# Editing an antibody against a gamma carbonic anhydrase family protein

The target was a gamma carbonic anhydrase family protein from Actinomycetota.

Target sequence: MTEDLATIVGRGCTIGHLAHLEGCTVEDEALVGTGSIVLHEAVIGARALVGAGAVVPGRMHVPPGSMALGTPAKIREGVDTDPLILPGVKTYISRGRTFREQMRRID

Starting antibody Fv, numbered sequentially along each chain: VH: QVQLQQPGAELVMPGASVKLSCKASGYTFTDALMHWVKQRPGEGLEWIGEIDPEDDFTNDNQKFKGKATLTVDKSSSTAYMQLSSLTSEDSAVYYCARRSGTDEGIYGMQYWGQGTSVTVSS VL: DIQMTQSPSSLSASLGGKVTITCKASQDIYRQVAWYQHKPGKGPRLLIHYSNTLAPGIPSRFSGSGSGRDYSFSISNLEPVDIATYYCLQSYRSATFGAGTKLELK

The predicted pose of the binder on its target:
């Protein structure tokens, strides 16, 4: 969409189906849920989780290890995201619902 | 403009409970997490826990489970911490602090109350 | 729990000088560290967040650095108003303060 903004995806990230990454940065080992949208200049911190269907507004910073849920996304901190990201089978969290789907891992 | 108002002092009996308040103003109360921090005389700061005022989700320091209970009252924009079964180890200053919620990359607690001094009489 | 080992526990330094305080985390905290100044009778004051970013209104004589588990905080051109206790705080998983560093001027 924006010709001058690259989308940067770090190592070990999991990007769900139909996720739209538009000129943002996704740091290492983050999970970006199915059908989510991450807008220009947003930063998804290392091991952070973007919930399925969430919309991360432009320039929003999702801290490392936190979650971004909803439309527009709200940051939820203090929840250990490692169990949600580390399994080989993708798990989504959206408004208290959990989904399972095969995701593509990017190394 | 953001303000967190705490009462200055509480004197309480051993074995009792106390409910500390933190009244927030100058922002939308449900947009940011509220944290609680303890400092005993002559000691360092200790994190107690945090609460999300929107849905009452809490994340508590394991050390304070059973001791501290965090709640909010959205209608009065007030966060509460109840301390139970008080002992002399609970005599301390207790701070509330608000984290910047989302927006421009501030990853810390920018706004603090002045603290409530709790004294548990022996 | 993530432990934060803060060093030193106290410092004495001259006006106009520089001090450095360190915190070591028990695991990688992905730069989720902030530094606070605390003076008696007041709430703590945020100085640095995300390892090296100045908080709004904080003078540039305060600085931070580090990644992984190892983090540093420095004050240059020390002023009398810098007499305080300084704390690191990790917020990657829950939150944990370092034990604090009391700064005194000679």
């Amino acid at each position: 969409m924006t010709e001058d903004l690259a989308t940067i995806v770090g190592r070990g990230c999991t990007i769900g189906h139909l996720a739209h990454l538009e000129g943002c940065t996704v740091e290492d080992e983050a999970l970006v849920g199915t059908g989510s949208i991450v807008l220009h200049e947003a930063v998804i911190g290392a091991r952070a989780l973007v919930g399925a269907g969430a919309v991360v507004p432009g320039r929003m910073h999702v801290p490392p290890g936190s979650m971004a849920l909803g439309t527009p996304a709200k940051i939820r901190e203090g929840v250990d995201t490692d169990p949600l990201i580390l399994p080989g089978v993708k798990t989504y969290i959206s408004r208290g619902r959990t989904f399972r789907e095969q995701m593509r891992r990017i190394d | 403009q953001v303000q967190l108002q705490q009462p200055g002092a509480e004197l309480v009996m051993p074995g009792a409970s106390v409910k500390l308040s933190c009244k927030a103003s100058g922002y939308t109360f449900t947009d940011a997490l509220m944290h609680w921090v303890k400092q005993r005389p002559g000691e360092g700061l200790e994190w107690i826990g945090e609460i999300d005022p929107e849905d009452d989700f809490t994340n508590d320091n394991q050390k304070f489970k059973g001791k501290a209970t965090l709640t909010v009252d959205k209608s009065s924009s007030t966060a509460y911490m109840q301390l139970s079964s008080l002992t002399s180890e609970d005599s301390a200053v207790y701070y509330c602090a608000r984290r910047s919620g989302t927006d421009e990359g501030i990853y810390g607690m920018q706004y603090w109350g002045q603290g409530t001094s709790v004294t548990v009489s022996s | 729990d993530i432990q934060m080992t803060q060093s030193p526990s106290s410092l004495s330094a001259s006006l106009g000088g520089k001090v450095t305080i360190t915190c070591k985390a028990s695991q990688d905290i992905y730069r989720q560290v902030a530094w606070y100044q605390h003076k008696p009778g007041k709430g703590p004051r945020l100085l640095i967040h995300y390892s090296n970013t100045l908080a709004p209104g904080i003078p540039s004589r305060f600085s931070g650095s580090g990644s992984g588990r190892d983090y540093s905080f420095s004050i240059s051109n020390l002023e009398p108003v810098d007499i305080a206790t300084y704390y690191c705080l990790q917020s990657y998983r829950s939150a944990t303060f370092g034990a604090g560093t009391k700064l005194e001027l000679k």

All structures and binding outcomes here are computed predictions, and none has been tested by experiment.

## Trial 1: heavy T30Q/L33R and light Y92D

What heavy T30Q/L33R and light Y92D did, basically, was cut predicted binding sharply relative to the starting design, the initial baseline. In CDR-H1, heavy Thr30 had grazed the target's Lys74, and heavy Leu33 had rested against its Glu77. Light Tyr92, in CDR-L3, had covered the target's Pro64 and Gly65.

The variant could not be placed confidently, so its new contacts are unknown. A small, charged aspartate seems a poor substitute for a ring lying on proline, but any of the edits could have been responsible. None was kept.

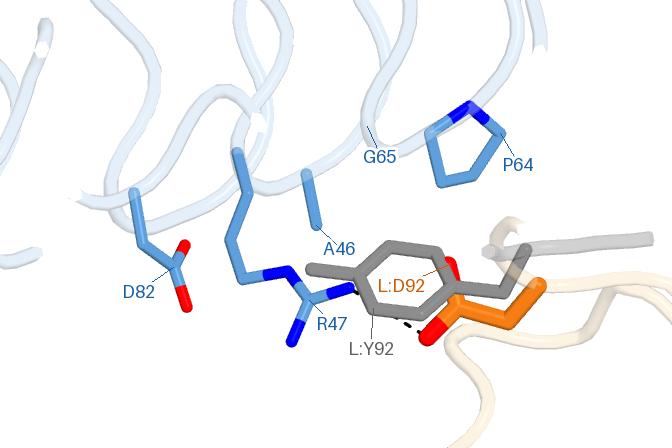
Light Y92D near the target's Arg47, Pro64 and Gly65, with the old side chain gray, the new one orange and target residues blue. In every panel, a dashed line is a polar contact in that particular model; the text goes by what most predictions agree on, which may be fewer bonds.

## Trial 2: heavy F57Q

By the model's reckoning, the heavy F57Q variant was a far weaker binder than the baseline. Heavy Phe57, in CDR-H2, had lain against the target's Arg76 and Val79. An aromatic ring suits that pair, offering a flat face to arginine and a nonpolar surface to valine. Flexible, polar glutamine probably could not supply the same support. No reliable pose emerged, and phenylalanine stayed.

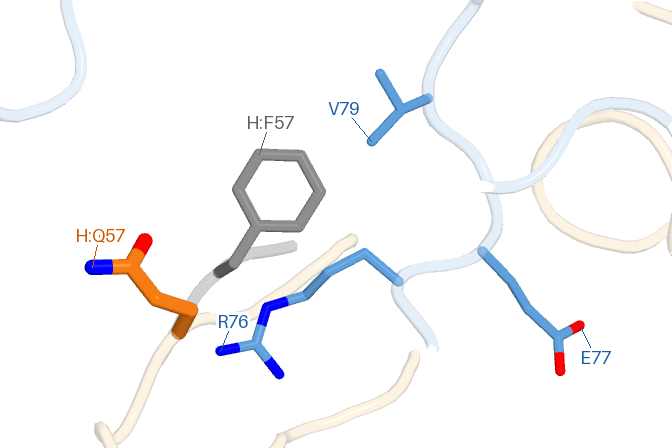
Heavy F57Q beside the target's Arg76, Glu77 and Val79.

## Trial 3: heavy E54D/T102D/Y107Q

Following heavy E54D/T102D/Y107Q, the target was predicted to be bound worse than by the baseline. Heavy Glu54 in CDR-H2 had formed a salt bridge with the target's Lys74. In CDR-H3, heavy Thr102 had touched the target's Ile75, while heavy Tyr107 had leaned on its His61 and Pro63 and hydrogen-bonded to the histidine.

The edits shortened an acid, put a charge beside isoleucine and removed a ring. Each is a plausible cost, but the pose was uncertain and their effects could not be separated. The baseline held.

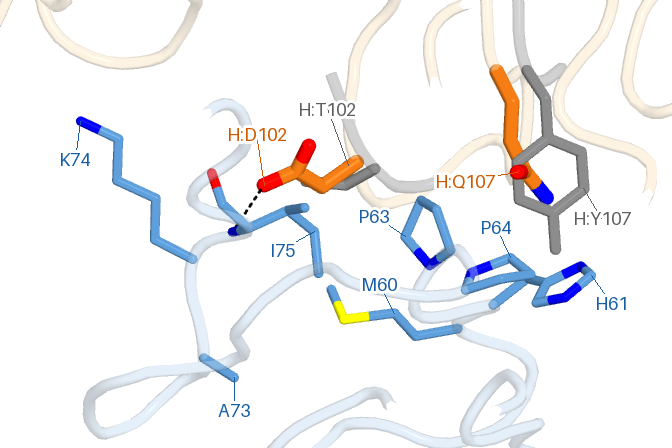
Heavy Y107Q/T102D with the target's His61, Pro63, Lys74 and Ile75.

## Trial 4: heavy L33V/D55N/G105R

The computed consequence of heavy L33V/D55N/G105R was greatly weakened binding, and the edits were dropped. Heavy Leu33 had contacted the target's Glu77, heavy Asp55 in CDR-H2 had paired with its Arg76, and heavy Gly105 in CDR-H3 had just brushed its His61.

Asparagine keeps the shape of aspartate but lacks the charge for a salt bridge. Valine has less reach than leucine, and arginine needs much more room than glycine. With no trustworthy pose, all of these remained possible explanations.

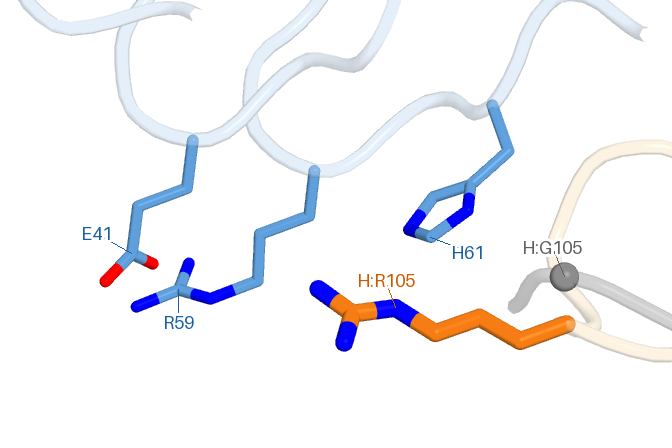
Heavy G105R, overlaid on the earlier design's pose, near the target's Glu41, Arg59 and His61.

## Trial 5: light R93W

Computationally, the binder carrying light R93W bound very unfavorably compared with the baseline. Light Arg93, in CDR-L3, had made salt bridges with the target's Asp80 and Asp82, along with hydrogen bonds to its Thr81 and the backbone of its Gly65.

That acidic patch suits a long, positive hydrogen-bond donor. Tryptophan brings bulk without charge, which likely explains why the model found no convincing pose. Arginine was retained.

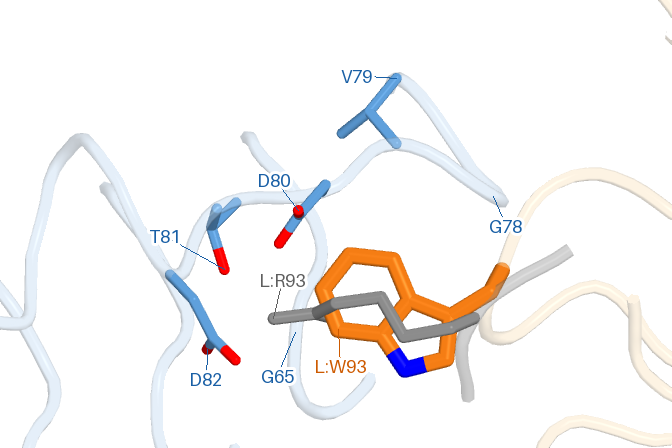
Light R93W with the target's Gly65, Asp80, Thr81 and Asp82.

## Trial 6: heavy Y107W

Next to the baseline, the heavy Y107W variant was predicted to bind about equally well. Tryptophan still sat against the target's His61 and Pro63 but lacked tyrosine's hydrogen bond to the histidine. Heavy Thr102 also picked up contact with the target's Lys74.

This suggested that ring packing mattered more here than the hydroxyl. With no clear gain, the edit was not adopted.

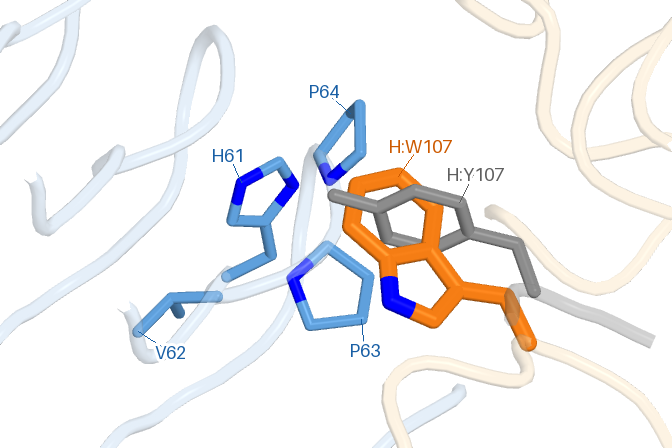
Heavy Y107W beside the target's His61, Val62, Pro63 and Pro64.

## Trial 7: heavy Y107F and light Y30R/T53N

What heavy Y107F and light Y30R/T53N did was reduce predicted binding steeply. Light Tyr30, in CDR-L1, had spread across the target's Ala46, Arg47 and Pro64 and hydrogen-bonded to the arginine. Light Thr53, in CDR-L2, had no stable contact, and heavy Tyr107 had engaged the target's His61 and Pro63.

The heavy edit preserved a ring, whereas light Y30R removed one and brought positive charge toward the target's Arg47. That makes light Y30R the likeliest suspect, although it was not tested alone and the variant's pose was unresolved. The set was discarded.

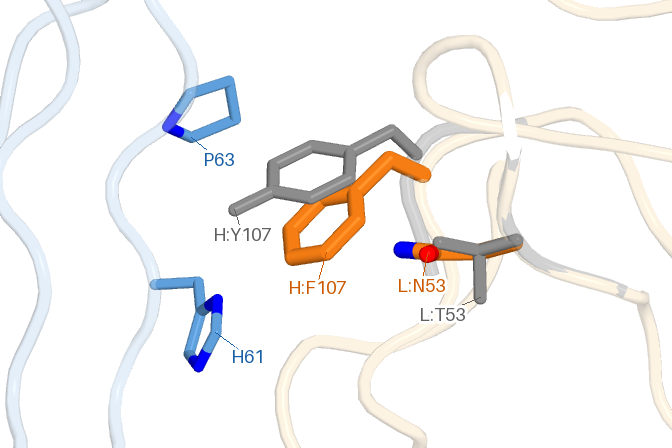
Heavy Y107F and light T53N, overlaid on the earlier design's pose, with the target's His61 and Pro63.

## Trial 8: heavy F57D

The model judged the heavy F57D variant a much weaker binder than the baseline. In principle, aspartate could pair with the target's Arg76, but it gives up the broad surface that heavy Phe57 had laid against both that arginine and the target's Val79. The complex could not be modelled with confidence. As with glutamine, a polar group apparently could not stand in for the ring, so the baseline was unchanged.

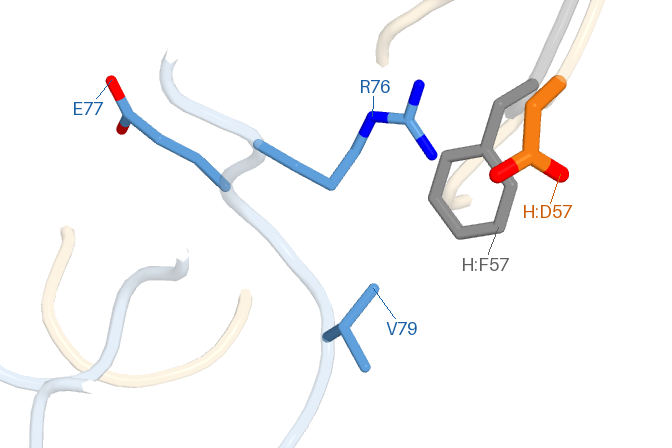
Heavy F57D, overlaid on the earlier design's pose, near the target's Arg76, Glu77 and Val79.

## Trial 9: heavy D55G

After heavy D55G, the target was expected to be bound far worse than by the baseline. Glycine removed the carboxylate that had paired with the target's Arg76 and may also have loosened CDR-H2. No dependable pose remained.

Both this variant and the earlier one containing heavy D55N lacked the negative charge, which points to the salt bridge being important. Aspartate stayed.

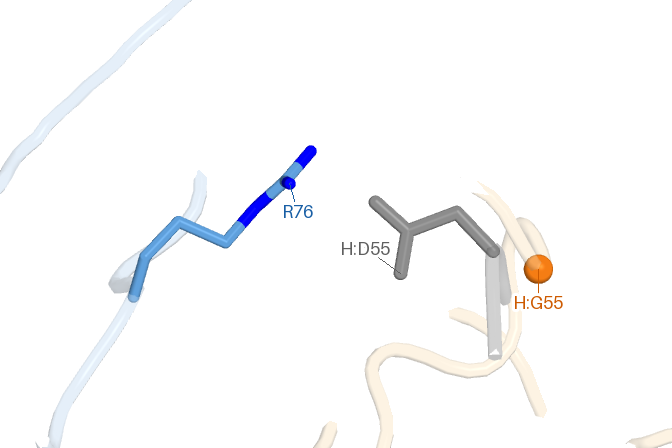
Heavy D55G beside the target's Arg76.

## Trial 10: light S91R

The predicted consequence of light S91R was strengthened binding. Light Ser91, in CDR-L3, had made no lasting contact, but arginine reached the target's Glu77 and settled against it. Nearby, light Arg93 gained packing against the target's Val79 and a hydrogen bond to that residue's backbone.

A long, positive side chain beside glutamate was probably a good use of an idle position. This variant became the baseline.

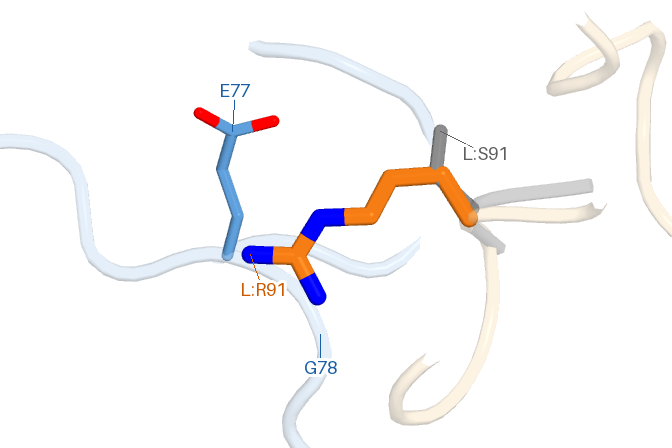
Light S91R with the target's Glu77 and Gly78.

## Trial 11: heavy Y107W and light R93L/S94A

In the calculations, the binder carrying heavy Y107W and light R93L/S94A compared unfavorably with the baseline. Light Leu93 still touched the target's Asp80, but arginine's salt bridges and hydrogen bonds were gone. Light Ser94 had shared a backbone hydrogen bond with the target's Gly78, which alanine only grazed.

Heavy Trp107 extended its packing to the target's Pro64, and light Tyr50 gained contact with the target's His61. Since heavy Y107W alone had been neutral earlier, the CDR-L3 edits were the likelier cause. Nothing was carried forward.

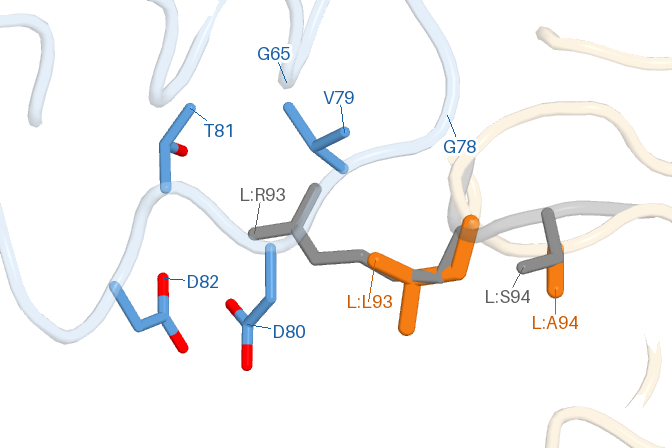
Light R93L/S94A with the target's Gly65 and its stretch from Gly78 to Asp82.

## Trial 12: heavy F57W

Against the baseline, the heavy F57W variant bound better in the model. Tryptophan covered the same target residues as phenylalanine, Arg76 and Val79, and its broader ring system plausibly fitted them more fully.

Other contacts shifted too. The backbone of heavy Thr30 gained a hydrogen bond to the target's Lys74, and light Arg91 formed a backbone hydrogen bond with the target's Gly78. Heavy Tyr107 lost its hydrogen bond to the target's His61, and light Tyr30 left the target's Ala46. The edit joined light S91R in the baseline.

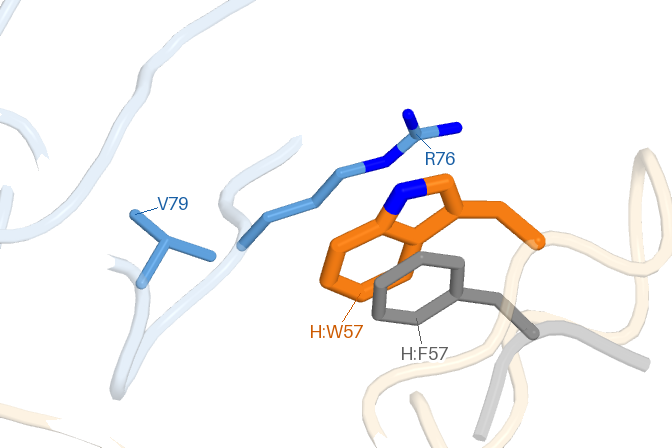
Heavy F57W beside the target's Arg76 and Val79.

## Trial 13: light R91M

What light R91M did, in essence, was lower predicted binding by a wide margin. In the baseline, light Arg91 lay along the target's Glu77, formed a salt bridge with it and bonded backbone to backbone with the target's Gly78. Methionine hardly reached either residue.

Heavy Tyr107 regained its packing and hydrogen bond with the target's His61, while light Tyr92 lost a hydrogen bond to the target's Arg47. Length without charge seemed insufficient at this position, and arginine was kept.

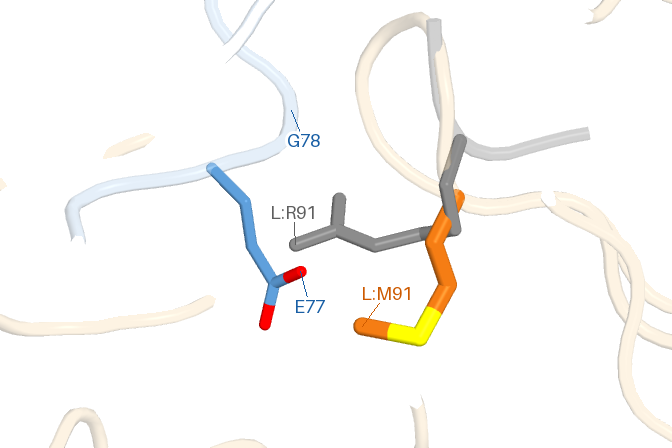
Light R91M near the target's Glu77 and Gly78.

## Trial 14: heavy W57K and light Q32E/R91L

By the model's estimate, the variant with heavy W57K and light Q32E/R91L was a far weaker binder than the baseline. Lysine replaced the ring beside the target's Arg76 with a like charge, and leucine removed the positive charge facing the target's Glu77. Light Gln32, in CDR-L1, had touched the target's Pro63 and hydrogen-bonded to its Pro64 backbone. Glutamate cannot ordinarily donate such a bond.

No confident structure was obtained, and no single edit could be blamed. All were set aside.

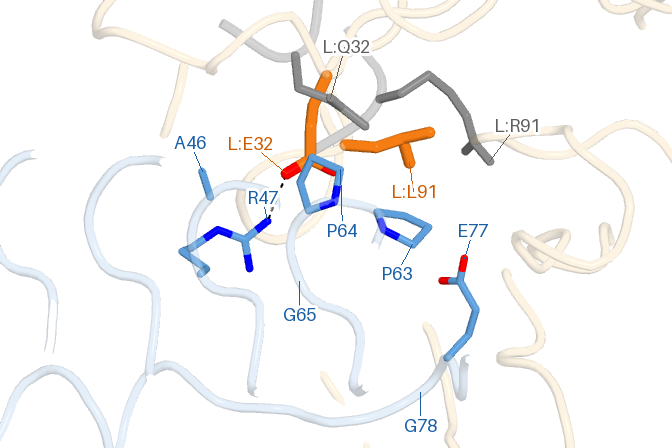
Light Q32E/R91L with the target's Pro63, Pro64, Glu77 and Gly78.

## Trial 15: heavy Y107F and light Q32V/S94G

Following heavy Y107F and light Q32V/S94G, the target was predicted to be bound better than by the baseline. Heavy Phe107 rested on the target's His61 as well as Pro63, where tyrosine had been touching only the proline. Light Val32 traded glutamine's Pro63 contact and backbone hydrogen bond for packing against the target's Pro64. Light Gly94 preserved the backbone bond to the target's Gly78, and light Tyr30 recovered contact with the target's Ala46.

Nonpolar side chains may suit this proline-rich loop, although the gain cannot be assigned to any one edit. The whole set entered the baseline.

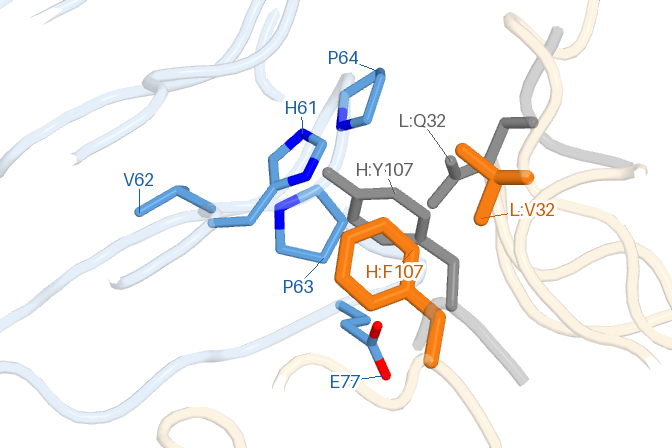
Heavy Y107F and light Q32V with the target's His61, Pro63 and Pro64.

## Trial 16: heavy W57I

The modelled consequence of heavy W57I was weakened binding. Isoleucine kept contact with the target's Arg76 but no longer reached its Val79, and heavy Arg99 gained packing against the target's Glu77. Being hydrophobic was apparently not enough: the position seemed to need a ring broad enough to span the arginine and the valine. Tryptophan remained.

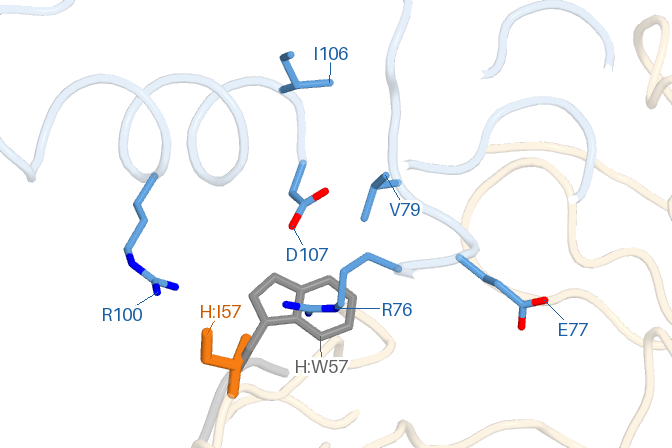
Heavy W57I near the target's Arg76, Glu77 and Val79.

## Trial 17: light Y92F

Computationally, the binder carrying light Y92F bound comparably to the baseline. Phenylalanine preserved the packing on the target's Pro64 and Gly65 and also touched its Arg47. Heavy Arg99 added contact with the target's Glu77, as did heavy Thr102 with the target's Met60.

These additions brought no clear advantage, and the hydroxyl appeared dispensable as long as the ring stayed. The baseline kept its tyrosine.

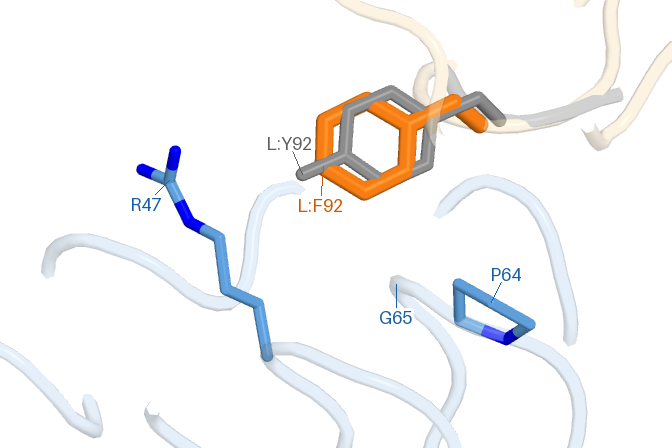
Light Y92F beside the target's Arg47, Pro64 and Gly65.

## The final design

The best design was the one from trial 15, carrying heavy F57W/Y107F and light Q32V/S91R/S94G. It had a confidently modelled interface and was predicted to bind far better than the starting antibody.

Final sequences: VH: QVQLQQPGAELVMPGASVKLSCKASGYTFTDALMHWVKQRPGEGLEWIGEIDPEDDWTNDNQKFKGKATLTVDKSSSTAYMQLSSLTSEDSAVYYCARRSGTDEGIFGMQYWGQGTSVTVSS VL: DIQMTQSPSSLSASLGGKVTITCKASQDIYRVVAWYQHKPGKGPRLLIHYSNTLAPGIPSRFSGSGSGRDYSFSISNLEPVDIATYYCLQRYRGATFGAGTKLELK

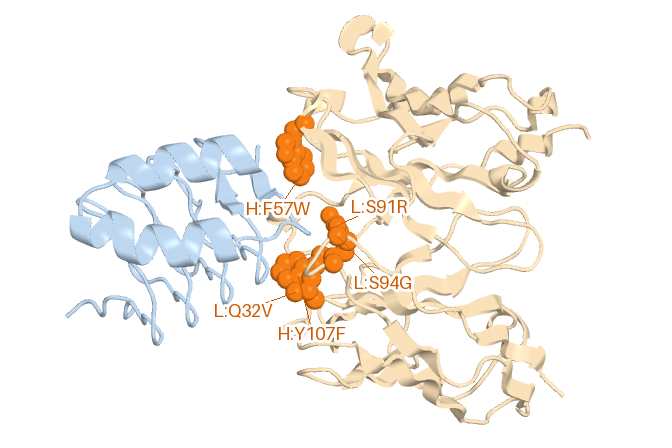
The whole final complex, with the target pale blue, the binder pale orange and side chains that differ from the start shown as orange spheres.

## What this target wants from a binder

The predictions favor complementary charges along the target's stretch from Lys74 to Asp82. Its basic end, Lys74 and Arg76, was met by heavy Asp52, Glu54 and Asp55. Its Glu77 paired with heavy Arg99 and light Arg91, and its Asp80 and Asp82 with light Arg93. Single edits gave the clearest support for an acid at heavy 55 and arginines at light 91 and 93.

They also favor a broad aromatic ring at heavy 57, preferably tryptophan, across the target's Arg76 and Val79. Around the target's His61, Pro63 and Pro64, they favor rings at heavy 107 and light 92, neither of which appeared to need a hydroxyl. Light Tyr30, Val32 and Tyr50 completed that surface, though none was edited alone. Glycine at light 94 was enough to keep the backbone bond to the target's Gly78.

The changes to avoid, according to these predictions, are neutralizing heavy 55, replacing light Arg91 or Arg93 with hydrophobic residues, and putting a polar, charged or aliphatic side chain at heavy 57. Swapping the other interface rings for polar or charged residues also looked risky, though that evidence came only from combined edits.